Designing a minibinder for a Suppressor of forked domain-containing protein

The target is a Suppressor of forked domain-containing protein from Protostomia.

Target sequence: MSAGSNAGGVLPPEQIGYIPDKLKKADKRIEAFPYDTEAWSVLIRDAQMKPIEIARQVYERLVTQFPNAGKYWRIYIEQEVYSAIFH

Starting binder sequence: SKEKRKLLKRLIKLLRRLIKSFRRQMERAKDEEEKEEIIRIFREFAEEVQRALRYKSKVSDPSIRRLLRELRKLLDELDEIIEEAEKKRKKHD

Folding the sequences together gives this model.
Amino acid sequence: MSAGSNAGGVLPPEQIGYIPDKLKKADKRIEAFPYDTEAWSVLIRDAQMKPIEIARQVYERLVTQFPNAGKYWRIYIEQEVYSAIFH
Amino acid sequence: SKEKRKLLKRLIKLLRRLIKSFRRQMERAKDEEEKEEIIRIFREFAEEVQRALRYKSKVSDPSIRRLLRELRKLLDELDEIIEEAEKKRKKHD
């Protein structure tokens, strides 16, 4: 359902940067529904494309919200290990 | 190398938080299924970091080597508390 959606076909002028708008929408969903894993997926995918110095804030929020979710801890720690050891 | 030292220090701090988090989660776990899941998650994490550290053992910079040694000690600590928790869980059957 995420691939080939109409979101990319027609964009209002105020949504020139659809990636930032998608992040804003996901953030608002999380504010209203803190356990919305679909919205969190949007933030995580974006964070994985950024340097750890920027992404860390998202990962900290993620593991604070889901402290027992090993997959989220793993994403966070893998990025820190990669940056610290292979950078 | 200053950046690497900074990142390693952050990783050390994060690992300490993880050890504390593990202990709290085990204390608060409601049943054996939840305890087993917590142990699995943290063991997988410890193994991933240990694998990455084995690759780094060739580093000759003394300040980086010291930080890697401290990180290794924390991983050993984590392994020990996971093993102790698994022993207690199985004895408590």

Every structure and binding outcome described here is a computational prediction, not a measurement.

1. In the starting binder, K4 touches target A84, L7 touches target S83 and A84, E48 forms a salt bridge with target R74, and A52 grazes target V81 and I85. What do K4->Y, L7->Q, E48->Y and A52->W do together? Result: Predicted binding is about the same, so the starting binder remains the current lead. Q7 hydrogen-bonds to target S83 and H87, and W52 meets target A84 and I85. Losing the salt bridge and contacts from binder L8, Y55 and K56 may offset these gains.

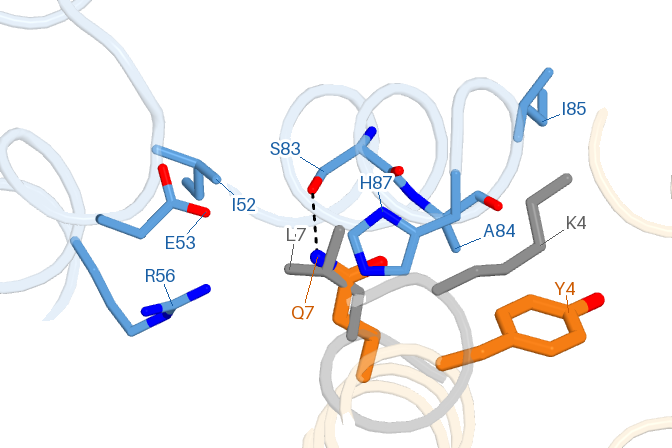
L7->Q and K4->Y, with old side chains in gray, new ones in orange, and target residues including S83, A84 and H87 in blue. These views use one predicted model apiece and draw its polar contacts as dashes; the text counts only contacts that most of the models share.

2. Binder L11, in helix 1, rests against target V81. How does L11->M fare? Result: The substitution is predicted to weaken binding and is dropped. The binder cannot be placed reliably, so contacts offer no explanation.

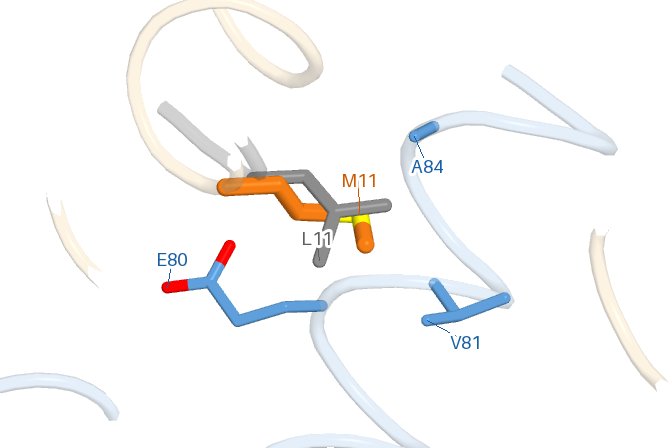
L11->M beside target E80, V81 and A84.

3. Binder L7, also in helix 1, lies against target S83 and A84. What follows from L7->R? Result: The predicted effect is strongly positive, and this design becomes the current lead. R7 forms a salt bridge with target E53 and a hydrogen bond with target H87. Binder K4 gains a hydrogen bond to the backbone of target A84, and binder L11 now touches target E80 and A84. Arginine's length and charged tip probably reach polar partners that leucine cannot use.

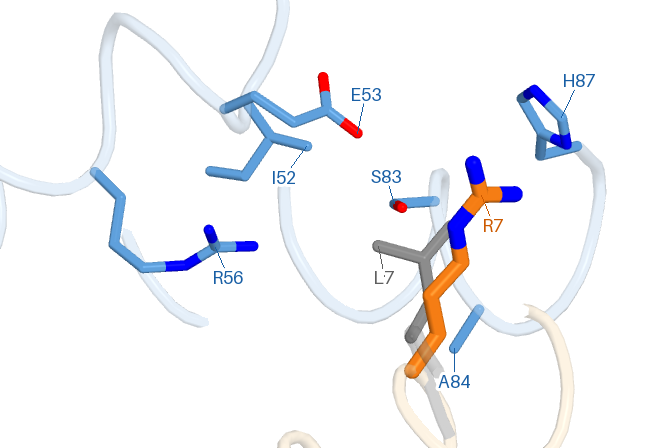
L7->R among target E53, S83, A84 and H87.

4. Binder K4 hydrogen-bonds to the target backbone at A84 and I85, R10 sits near the like-charged target R56, E44 pairs with target R74, and Y55 touches target F86. What happens with K4->R, R10->Q, E44->K and Y55->W? Result: The set is predicted to destabilize the complex greatly and is discarded. No dependable arrangement emerges. K44 might repel target R74, but no single substitution can be blamed.

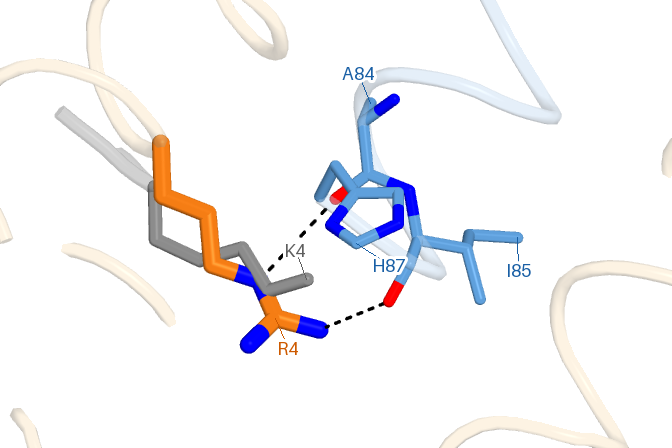
K4->R near target A84, I85 and H87.

5. In helix 1, binder R17 makes a salt bridge with target E60 and leans on target W73. What does R17->V do? Result: The predicted effect is strongly negative, so R17 stays. The new geometry is uncertain, but a short, uncharged valine cannot keep the salt bridge, which may explain the loss.

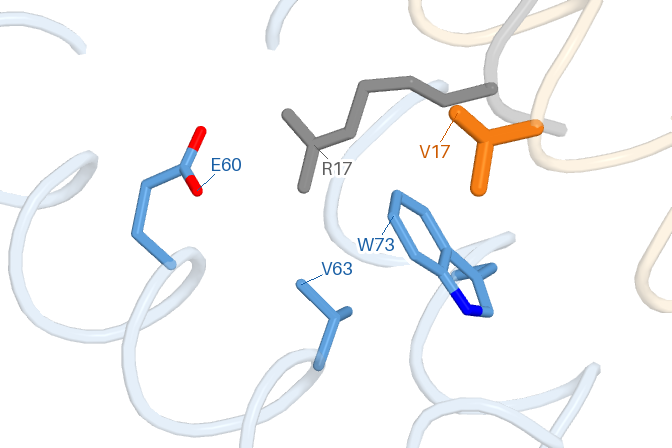
R17->V with target E60, V63 and W73.

6. Binder E44, in helix 2, forms a salt bridge with target R74. What comes of E44->D? Result: Predicted binding is essentially unchanged, and the current lead keeps E44. The shorter aspartate hardly reaches target R74, suggesting that this bridge is dispensable, perhaps because binder E48 pairs with the same arginine.

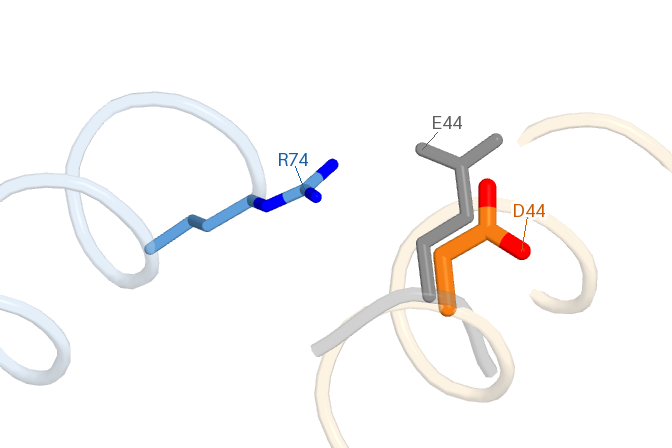
E44->D next to target R74.

7. Binder L14, in helix 1, nestles among target W73, Y76, I77 and E80. How does L14->V compare? Result: It is predicted to weaken binding and is not kept. V14 holds the hydrophobic contacts but loses target E80, so it probably fills this site less completely.

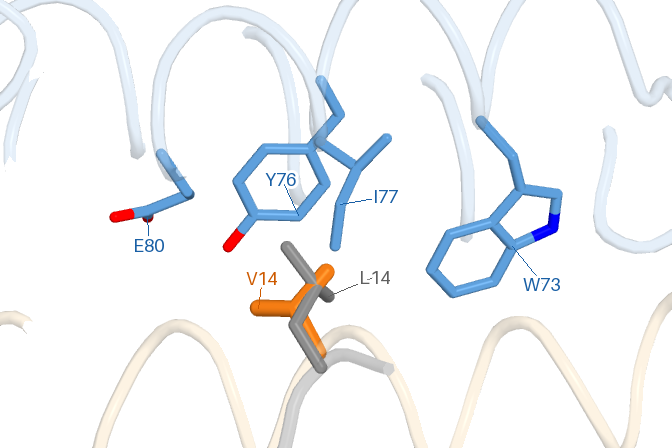
L14->V among target W73, Y76, I77 and E80.

8. Binder K4 bonds to the target backbone, R7 engages target E53 and H87, Q25 hydrogen-bonds to the backbone of target N68, and I41 touches target G70. What is the effect of K4->R, R7->K, Q25->V and I41->A? Result: The predicted effect is strongly negative, and the current lead stands. K7 settles on target S83 and A84 without those former partners. R4 and V25 lose their backbone bonds, and A41 only brushes target G70. The lost polar contacts are a plausible shared cause.

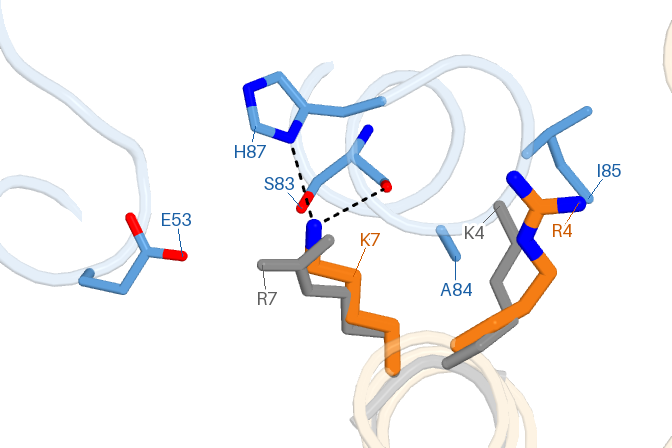
R7->K and K4->R near target E53, S83, A84 and H87.

9. Binder Y55, in helix 2, lies against target F86. What does Y55->F change? Result: The predicted effect is roughly neutral, and Y55 is retained. F55 keeps the same contact, suggesting that the tyrosine hydroxyl contributes little.

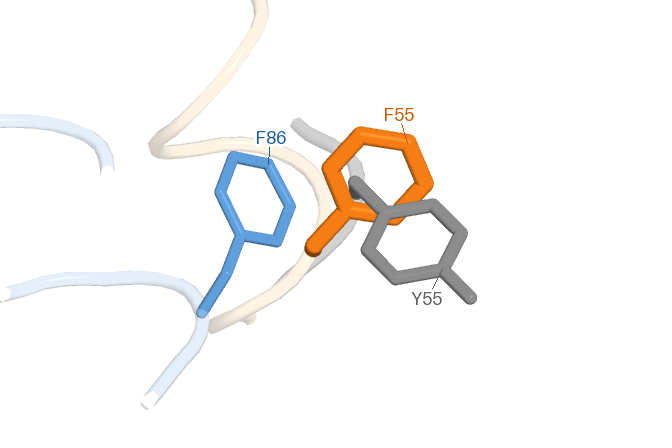
Y55->F beside target F86.

10. Binder L11 now contacts target I77, E80, V81 and A84. What happens with L11->Y? Result: This substitution is predicted to weaken binding sharply and is dropped. Y11 loses target A84, binder K4 loses its bond to that residue, and binder R7 lets go of target H87. The bulky ring may push this end of helix 1 out of position.

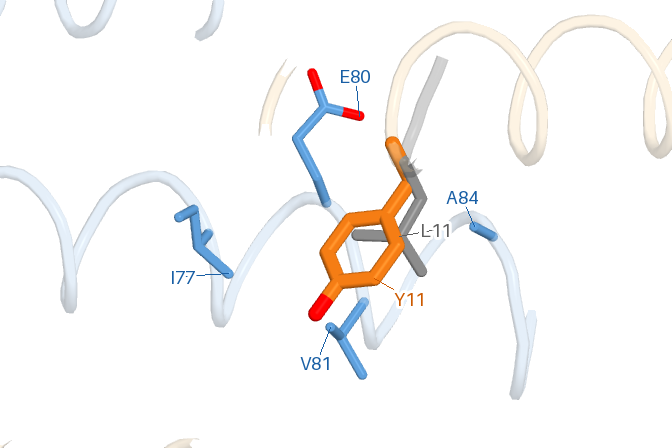
L11->Y against target I77, E80, V81 and A84.

11. Binder L18 in helix 1 touches target W73, and I41 in helix 2 touches target G70, while binder L74 and E77 in helix 3 have no lasting target contact. How do L18->F, I41->A, L74->A and E77->Q fare? Result: The design is predicted to stabilize the complex, and all four substitutions enter the current lead. F18 spans target W73 and I77, A41 grazes target R74, and the helix 3 positions stay off the interface. Binder R7 gains a bond to the backbone of target H87, while binder S21 loses one to target P67. Broader hydrophobic contact by F18 may help, but its contribution is not isolated.

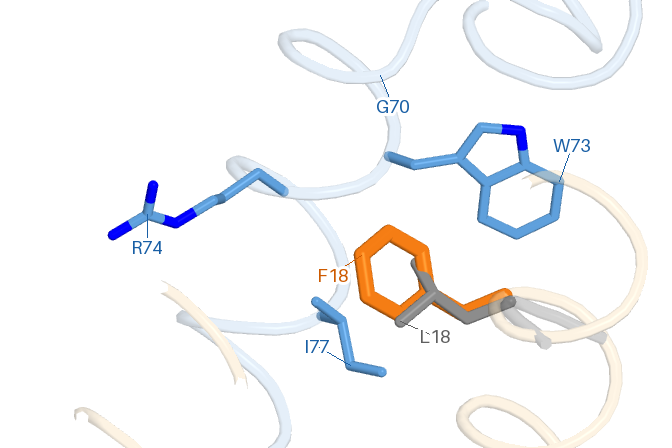
L18->F with target G70, W73, R74 and I77.

12. Along helix 1, binder L8, L11, L15 and F18 cover a target strip that includes W73, I77, V81 and A84. What follows from L8->H, L11->Y, L15->M and F18->Y? Result: The predicted effect is strongly negative, and none is kept. H8 bonds to the backbone of target A84, but M15 loses target I77 and binder R7 loses target A84. Y11 is a likely contributor, given design 10.

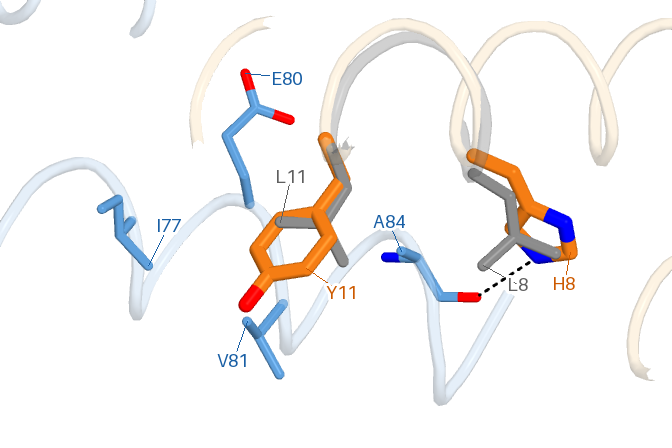
L11->Y and L8->H along target I77, E80, V81 and A84.

13. Binder K4 bonds to the target backbone and R24 to target N68, while in helix 2, F45 touches target R74 and I77 and V49 touches target V81. What do K4->I, R24->I, F45->G and V49->F do? Result: They are predicted to destabilize the complex and are set aside. Both isoleucines lose the hydrogen bonds, G45 scarcely reaches target I77, and F49 shifts onto that residue. These changes, with glycine's tendency to loosen helices, may outweigh new bonds from binder R7 to target E53 and S83.

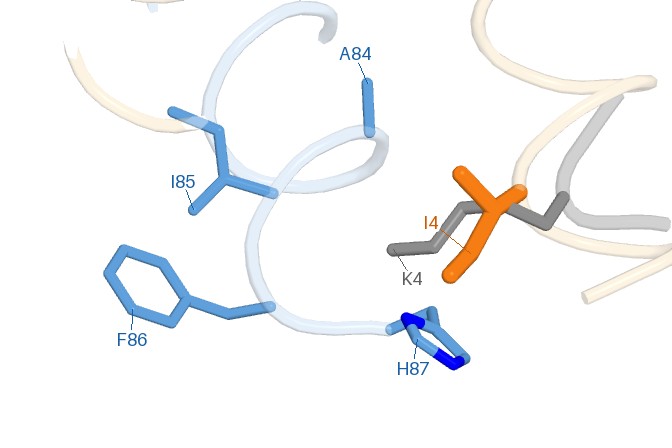
K4->I near target A84, I85, F86 and H87.

14. Binder F45 lies across target R74 and I77. What is the effect of F45->N? Result: The substitution is predicted to weaken binding, so F45 stays. N45 keeps target R74 but loses I77, probably because a small polar amide cannot replace the ring's hydrophobic surface.

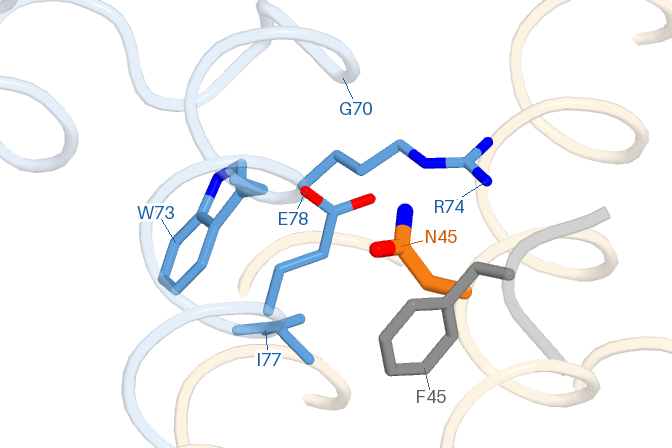
F45->N among target W73, R74, I77 and E78.

15. Binder Q25, in helix 1, touches N68 in a target loop. How does Q25->M compare? Result: The predicted effect is negative, and Q25 is retained. M25 extends over target N68, A69 and G70, so the contacts alone do not explain the decline.

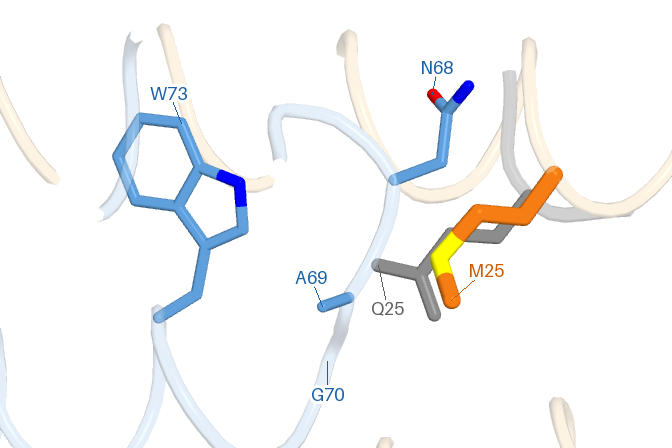
Q25->M beside target N68, A69 and G70.

16. Binder R7 and R24 hydrogen-bond to target H87 and N68, respectively, R10 touches target R56, and L11 sits in the patch around target V81. What comes of R7->F, R10->Y, L11->N and R24->V? Result: The design is predicted to weaken binding greatly and is discarded. Its placement on the target is unresolved. Removing hydrogen-bonding side chains and making position 11 polar could both contribute.

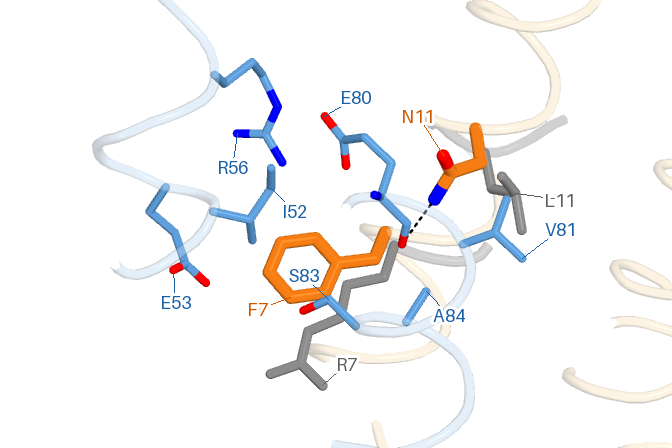
L11->N and R7->F near target E53, E80, V81 and A84.

17. Binder R7 bonds to target H87, Q25 touches target N68, E44 pairs with target R74, and I81 in helix 3 makes no consistent contact. What happens with R7->K, Q25->R, E44->D and I81->L? Result: The set is predicted to destabilize the complex severely, and the current lead stands. K7 still bonds to target H87, but its backbone partner becomes target S83. R25 and D44 make only glancing contacts, binder L11 loses target A84, and binder L15 loses target I77. E44->D alone is neutral in design 6, and K7 also appears in design 8, making lysine a suspect, though an unproven one.

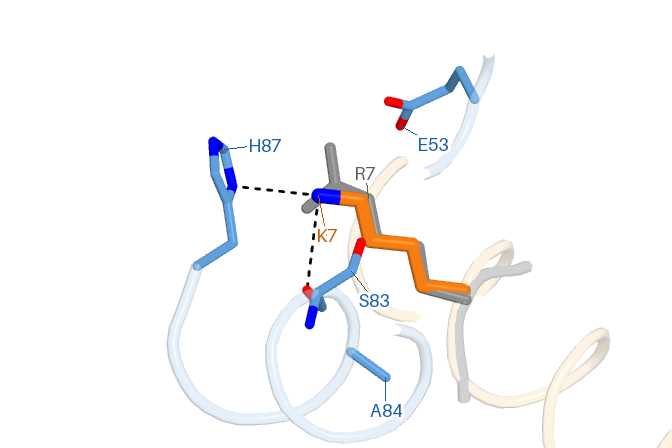
R7->K with target E53, S83, A84 and H87.

The best overall is design 11, carrying L7->R, L18->F, I41->A, L74->A and E77->Q. Together these are predicted to strengthen binding greatly over the start, with a confidently modelled interface.

Final binder sequence: SKEKRKRLKRLIKLLRRFIKSFRRQMERAKDEEEKEEIIRAFREFAEEVQRALRYKSKVSDPSIRRLLRELRKALDQLDEIIEEAEKKRKKHD

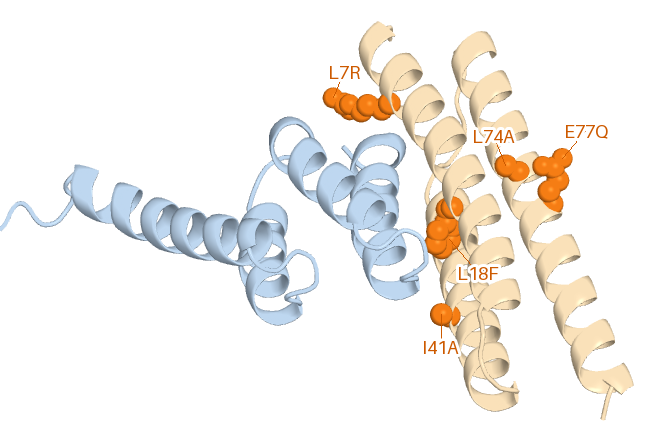
The final complex, with the target in pale blue, the binder in pale orange, and side chains that differ from the start as orange spheres.

The predictions favor a hydrophobic binder face against target W73, I77, V81 and A84. At its center are binder L11 and L14, joined by L15, F18 and F45, although F18 is supported only as part of a group. Around this face they favor long polar side chains, above all binder R17 for target E60 and binder R7 for target H87. The salt bridge from R7 to target E53 is absent from the final model, so it may be secondary. Binder K4 bonds to the target backbone, and Q25 is preferred over methionine beside target N68.

Binder position 44 tolerates aspartate, and position 55 tolerates phenylalanine. The predictions argue against methionine or tyrosine at binder position 11, valine at 14 or 17, and asparagine at 45. Less directly, they also disfavor replacing R7, even with lysine.